# Tuning a nanobody against deoxyribose-phosphate aldolase

A phenylalanine sits in a loop of deoxyribose-phosphate aldolase, offering an aromatic ring for a binder to lean on. A proline and several leucines add to the nonpolar surface, while lysines, an arginine and exposed backbone give the site plenty of polar character.

Target sequence: MPIEKEVLKEIAKIIDHTNIRKDATEEDIKKTCREAKKYGFRGVCVNPQWVKLVKKELEGTDIKVVCLVDPPIGDSPHSKRIKICQKAKKDGTDNLDVVINIPDVKHERWEKILRDLKEICQVLPTKVIIGSGYLTDEEIVRASQIVKKAGAFCVKTATEKDPLEHRELKEKFYHLKLMREGAPGLLVKAAGGIRTLSDAKEAIKAGADIIGTSSGVEIIEENLKHKVQYETLNRQS

The binder is a 115-residue nanobody, which starts as: QVQLVESGGGLVQAGGSLRLSCAASGFSISSYNMYWYRQAPGKEREWVAAIANDGKSTEYADSVKGRFTISRDNAKNTVYLQMNSLKPEDTAVYYCYVNGDDDYWGQGTQVTVSA

Here is the predicted structure of the unmutated complex.
Amino acid sequence: MPIEKEVLKEIAKIIDHTNIRKDATEEDIKKTCREAKKYGFRGVCVNPQWVKLVKKELEGTDIKVVCLVDPPIGDSPHSKRIKICQKAKKDGTDNLDVVINIPDVKHERWEKILRDLKEICQVLPTKVIIGSGYLTDEEIVRASQIVKKAGAFCVKTATEKDPLEHRELKEKFYHLKLMREGAPGLLVKAAGGIRTLSDAKEAIKAGADIIGTSSGVEIIEENLKHKVQYETLNRQS
Amino acid sequence: QVQLVESGGGLVQAGGSLRLSCAASGFSISSYNMYWYRQAPGKEREWVAAIANDGKSTEYADSVKGRFTISRDNAKNTVYLQMNSLKPEDTAVYYCYVNGDDDYWGQGTQVTVSA
């Protein structure tokens, strides 16, 4: 159906295709890049050591290089966080996807969080991951307010690893509402546990502007029903 | 005094183009990421585009991607928003924004797109 093909192309354009496995090889990362080019994904999200390779592999395309910084809970010292961000910029990343210091959120260290994120957001256009699965509703709203005040363009739910299970997926969609409430006018990115076309459509209906997933190929090719070829997804799950 | 002054807004038919300018004074934009936001009547102010301080990275809201281009001329201390293929939904006051020691907003420039 022509309409279904148009919908899938629109969904592909908002996917940050993700490979953040610690055991990923160079060939795994190159495969992630080839998939992003084949399906027209928004970006490729990787750990800092792969930014230079991804930049090279995506040369000549409009696909964004996205660098994940300080997972899973953002508790590295500020100086280390800044060094990672500055190196990622030098290596050619377009975006930083930086985890907020979740322990600082739990201890209500808002001024410290704000100063850390302000400096990071001045390095490059930044999405800030609040780890919504760790947070109460009030903490989600307050963290989102700080993310906006820091100068990020986007607030993001989680990394690929999430403390919640499939229950979190429904709550993650509710968390998007809270994030929009706390950071009106910013983009909202849903990530963690989004594996099927149905998941992606629900995230979009719930207000996601960007989707982070290692299952981008599965989402776009749902009608193929061939699970053997989802090697990257299985290794990250 | 930090000041941002937008210009270039106006009335245009759907499908048309406008180029907005944001002239900055009281600081050098060369050290800062710069942003465009917009606010339609009765709605929240929303982010539209961002450009890194060195001009090498740009980001756009999905609703404007492919149609709008943010750019900067650090020598003129000015940020631009080229808006092509305008739609009635783009009707808004457009604001230049910088997040430095404090948040600074321009006064805004009205863009009206007629059907």

Residues are numbered sequentially along each chain, not by an antibody scheme. Every structure and binding outcome here is a computational estimate, and none has been measured.

In the starting model, the nanobody's framework residue Trp47 rests against the target's Phe153 and Leu187, and its backbone hydrogen-bonds to that of the target's Gly185. The three binding loops, CDR1 to CDR3, add mostly polar contacts. A script picks the mutations, and each variant is built on the best design so far and compared with it.

## E59Y

The nanobody's Glu59, in CDR2, forms salt bridges with the target's Arg42 and Lys64, hydrogen-bonds to Asn95 and lies against Pro125 and Phi153. Changing it to tyrosine is predicted to diminish binding sharply.

The variant has no reliable modelled position on the target, so its contacts are unknown. A neutral ring is probably a poor substitute for a carboxylate between two positive side chains.

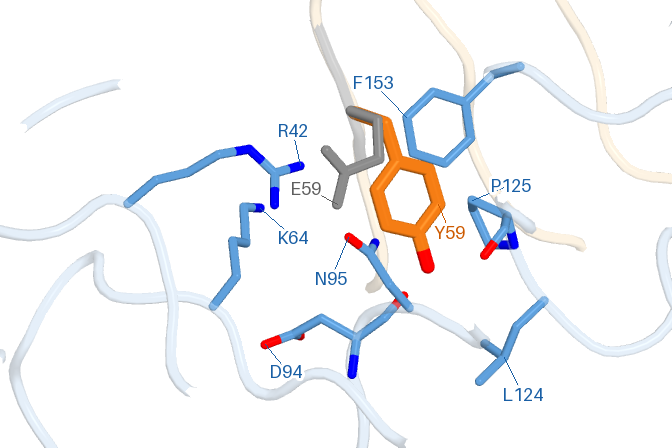
E59Y laid onto the earlier pose, with the old side chain in gray, the new one in orange and target residues, including Arg42, Lys64 and Phe153, in blue. Dashes in these pictures mark polar contacts in a single prediction; the discussion ignores those that don't recur across predictions.

## T58Y and E59Y

This variant puts tyrosine at both Glu59 and its neighbor Thr58, whose backbone hydrogen-bonds to the target's Lys64. Predicted binding is again much weaker.

No convincing pose emerges. Losing the glutamate could explain the whole drop, so little can be said about T58Y itself.

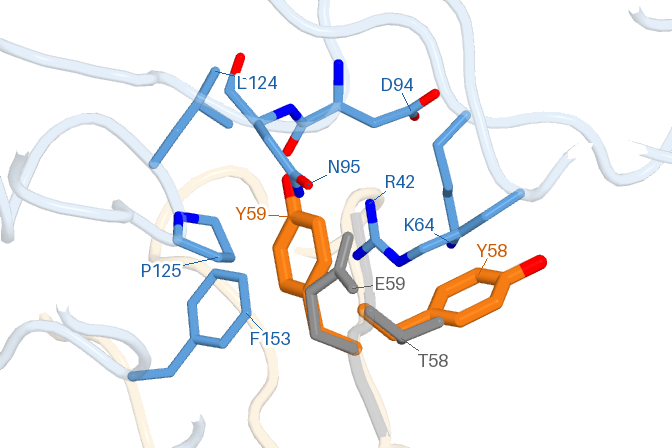
T58Y and E59Y laid onto the earlier pose, near the target's Arg42, Lys64 and Asn95.

## Y32W and S57V

Tyr32 in CDR1, which grazes the target's Gln122, becomes tryptophan. Ser57 in CDR2, in faint contact with the target's Thr93, Asp94 and Leu124, becomes valine. Together they are predicted to diminish binding.

The modelled complex is uncertain. Valine removes a hydroxyl near an aspartate, which may be the cost, but the larger ring at position 32 could also be responsible.

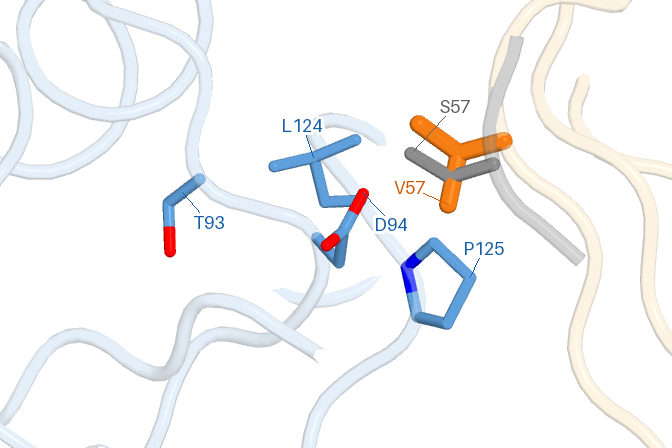
S57V beside the target's Thr93, Asp94 and Leu124.

## Y32S and D54Q

Here Tyr32 shrinks to serine, and CDR2's Asp54, which just reaches the target's Lys89, becomes glutamine. The result is far weaker predicted binding.

There is no dependable structure to inspect. Removing a negative charge near a lysine may matter, though the two mutations cannot be separated.

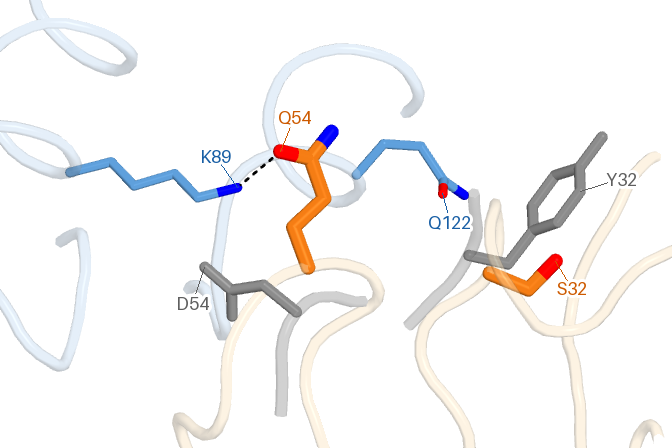
Y32S and D54Q with the target's Gln122 and Lys89.

## G100M

Gly100 in CDR3 hydrogen-bonds through its backbone to the target's Lys118. With methionine in its place, predicted binding is weaker.

The nanobody's placement becomes unclear. Glycine allows backbone angles that other residues resist, and the loop may need that freedom to meet the lysine.

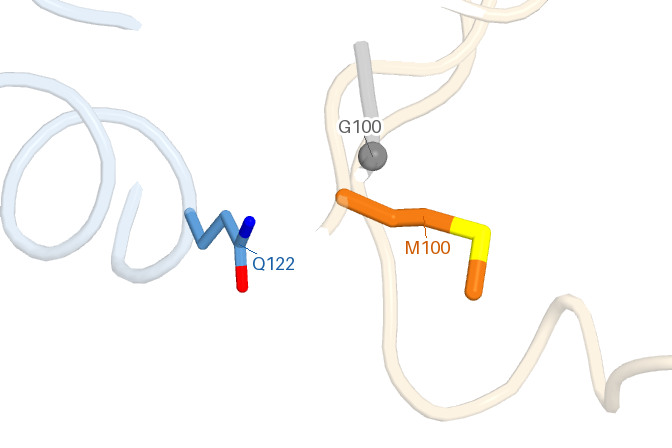
G100M near the target's Gln122.

## A52I

Ala52 in CDR2 brushes the target's Leu124 and Pro125. Replacing it with isoleucine is predicted to diminish binding greatly.

No trustworthy pose results. Although the neighbors are nonpolar, the gap may be too tight for a branched side chain.

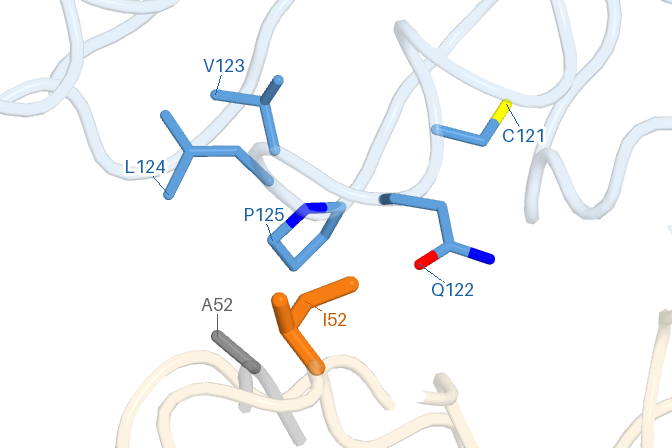
A52I beside the target's stretch from Cys121 to Pro125.

## A52W

The same alanine, at the edge of the target's Leu124 and Pro125, now becomes tryptophan. Predicted binding is far weaker here too.

The new contacts cannot be read with confidence, but two differently shaped large residues faring alike suggests a lack of room.

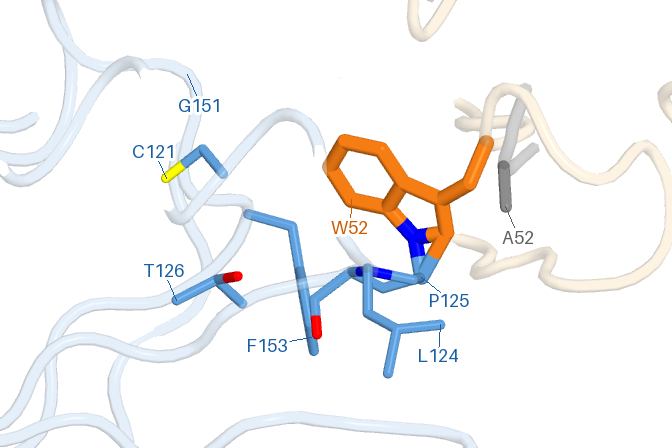
A52W with the target's Leu124, Pro125 and Phe153.

## D54W

Asp54, with its slight contact to the target's Lys89, is changed on its own to tryptophan. This mutation is predicted to diminish binding steeply.

The model settles on no clear arrangement. The aspartate may supply longer-range attraction or help shape its loop, or tryptophan may simply be too bulky.

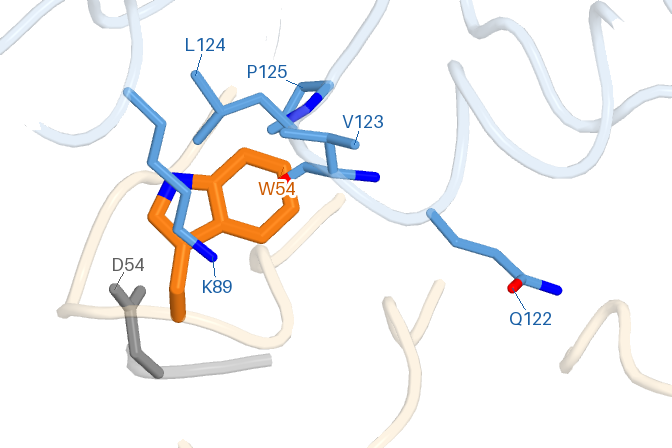
D54W laid onto the earlier pose, near the target's Lys89, Gln122 and Val123.

## Y35L and D54G

Tyr35 in CDR1, which hydrogen-bonds to the backbone of the target's Gly151, becomes leucine. Asp54, near the target's Lys89, becomes glycine. Predicted binding is much weaker for the pair.

With no reliable pose, neither mutation can be singled out, though every variant that replaces Asp54 has fared badly. The starting sequence remains the best design so far.

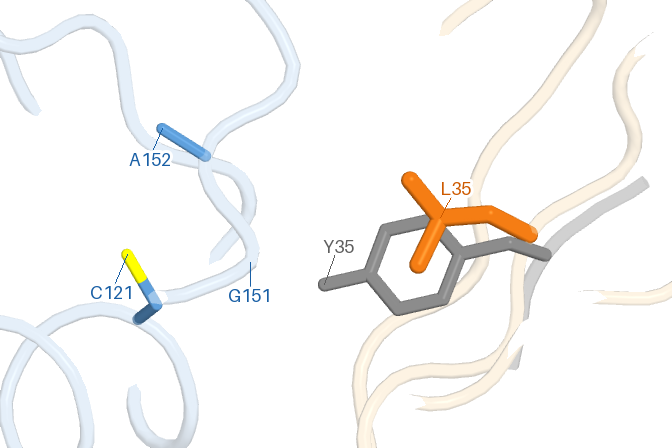
Y35L beside the target's Cys121, Gly151 and Ala152.

## N99Y

Asn99 in CDR3 hydrogen-bonds to the target's Lys118 and to the backbone of Lys149 and Ala150, while resting on Gly151. Tyrosine at this position gives far weaker predicted binding.

Where this variant would sit is uncertain. A compact amide can both donate and accept hydrogen bonds at close quarters, and a long aromatic side chain probably cannot match that geometry.

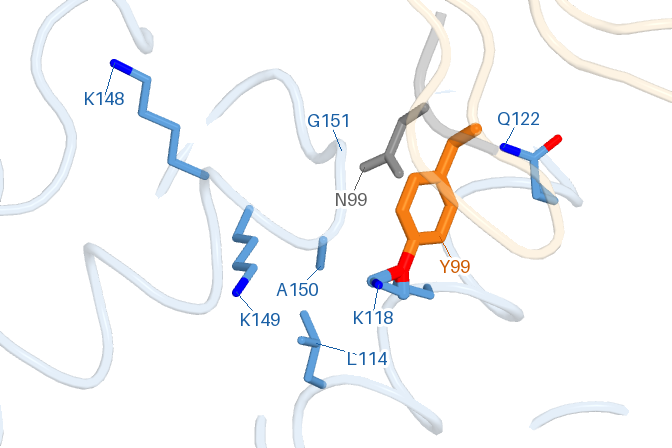
N99Y among the target's Lys118, Lys149, Ala150 and Gly151.

## Y32K and A52S

Tyr32, lightly touching the target's Gln122, becomes lysine, and Ala52, next to the target's Leu124 and Pro125, becomes serine. The combination is predicted to boost binding, and both mutations are carried forward.

The new residues make the same glancing contacts as the old ones. Nearby, the nanobody's Ala50 takes over from Glu59 in packing against the target's Pro125. Serine plausibly fits where isoleucine and tryptophan do not, but the contacts neither explain the gain nor show which mutation earns it.

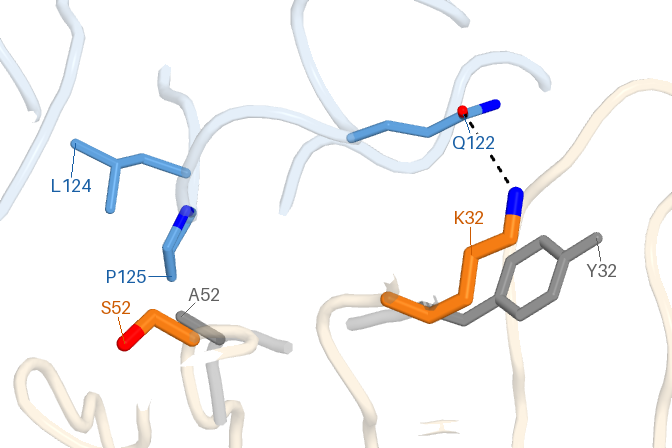
Y32K and A52S with the target's Gln122, Leu124 and Pro125.

## S57Q

In the best design so far, Ser57 sits against the target's Asp94 and hydrogen-bonds to it. Lengthening it to glutamine makes predicted binding much weaker, so serine stays.

The variant cannot be placed reliably. A short hydroxyl probably meets the aspartate at a distance glutamine overshoots, and a need for that hydroxyl would also fit the earlier variant containing S57V.

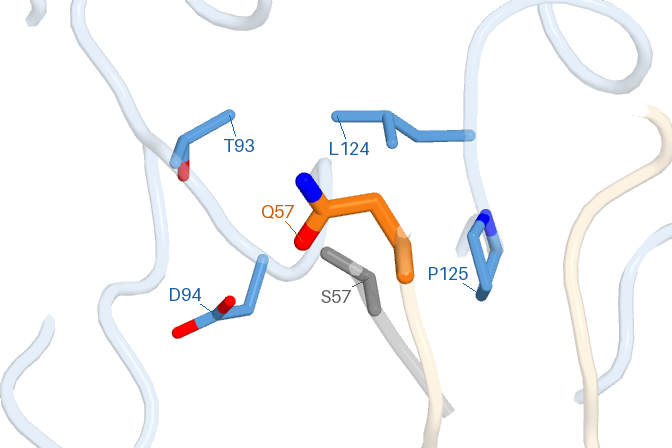
S57Q beside the target's Thr93 and Asp94.

## Y35T

Tyr35, which by now only skims the target's Cys121 and Gly151, becomes threonine. Predicted binding is far stronger, and the mutation is kept.

Thr35 makes no consistent contact with the target. Meanwhile, the nanobody's Glu59 regains its packing against the target's Pro125 and Ala50 loses it. The benefit seems indirect: removing a large, underused ring may let the surfaces settle together. Leucine also removed that ring, but it came with D54G and in a different background.

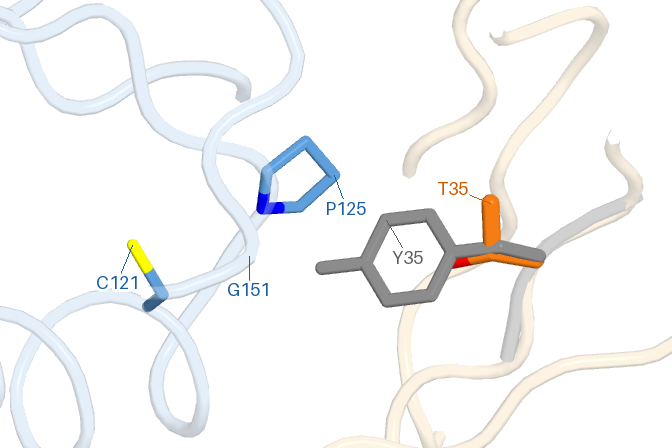
Y35T near the target's Cys121, Pro125 and Gly151.

## N33V

Asn33 in CDR1 hydrogen-bonds to the backbone of the target's Cys121 and Gln122. Swapping it for valine is predicted to boost binding, and this mutation is also retained.

Val33 nestles against the target's Gln122 and Leu124, and its own backbone hydrogen-bonds to Gln122. In CDR3, Asn99 trades its hydrogen bond to the target's Lys118 for packing, and Asp101 gains a backbone hydrogen bond to that lysine. Valine likely suits this spot because it adds nonpolar contact while the main chain supplies a polar link.

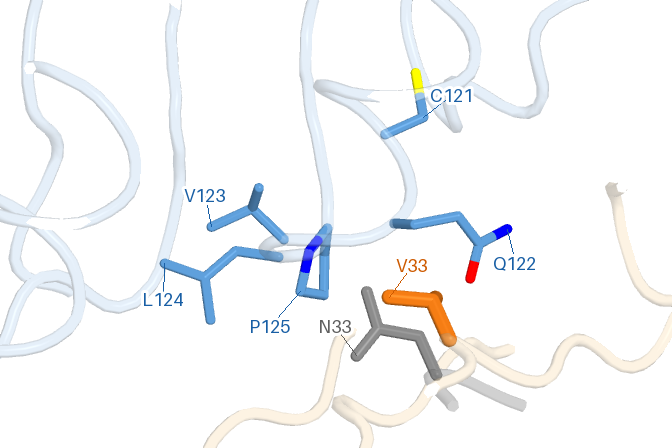
N33V against the target's Cys121, Gln122 and Leu124.

## Y32K, N33V, Y35T and A52S together

The best design overall carries these four mutations, and its predicted binding is far stronger than that of the starting nanobody, with a confidently modelled interface.

Final sequence: QVQLVESGGGLVQAGGSLRLSCAASGFSISSKVMTWYRQAPGKEREWVAAISNDGKSTEYADSVKGRFTISRDNAKNTVYLQMNSLKPEDTAVYYCYVNGDDDYWGQGTQVTVSA

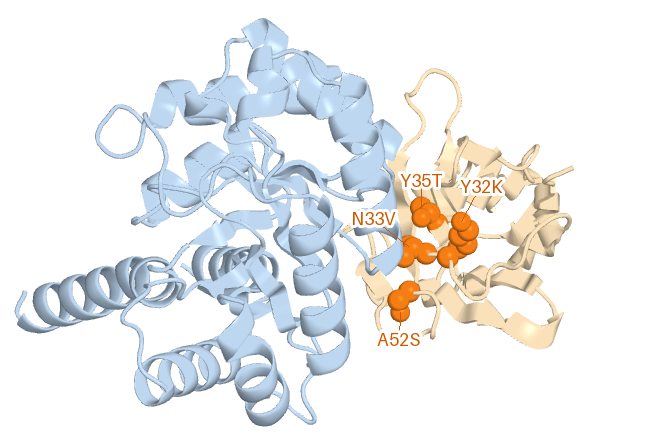
The final complex, with the target in pale blue, the nanobody in pale orange and the mutated side chains as orange spheres.

## What this target wants from a binder

The predictions favor a binder that answers the site's positive charges and covers its nonpolar patch. Binder position 59 calls for an acidic side chain, with glutamate bridging the target's Arg42 and Lys64. The binder's Trp47 covers the target's Phe153, Leu186 and Leu187, and its Asn53 hydrogen-bonds to Lys89, although no variant tests either position.

CDR3 gathers around the target's Lys118, using packing from Asn99, the backbones of Gly100 and Asp101, and a salt bridge from Asp103. The models prefer the compact amide at 99 and glycine at 100 to the larger residues tried.

Elsewhere on the binder, they favor small side chains: valine at 33 for packing, threonine at 35, serine or alanine at 52, aspartate at 54, and serine at 57 to meet the target's Asp94. Lysine at 32 is compatible, though its own contribution is unknown. The changes to avoid are removing the acids at 54 and 59 and adding bulk to CDR2 or CDR3, where even a faint contact need not mean there is room to fill.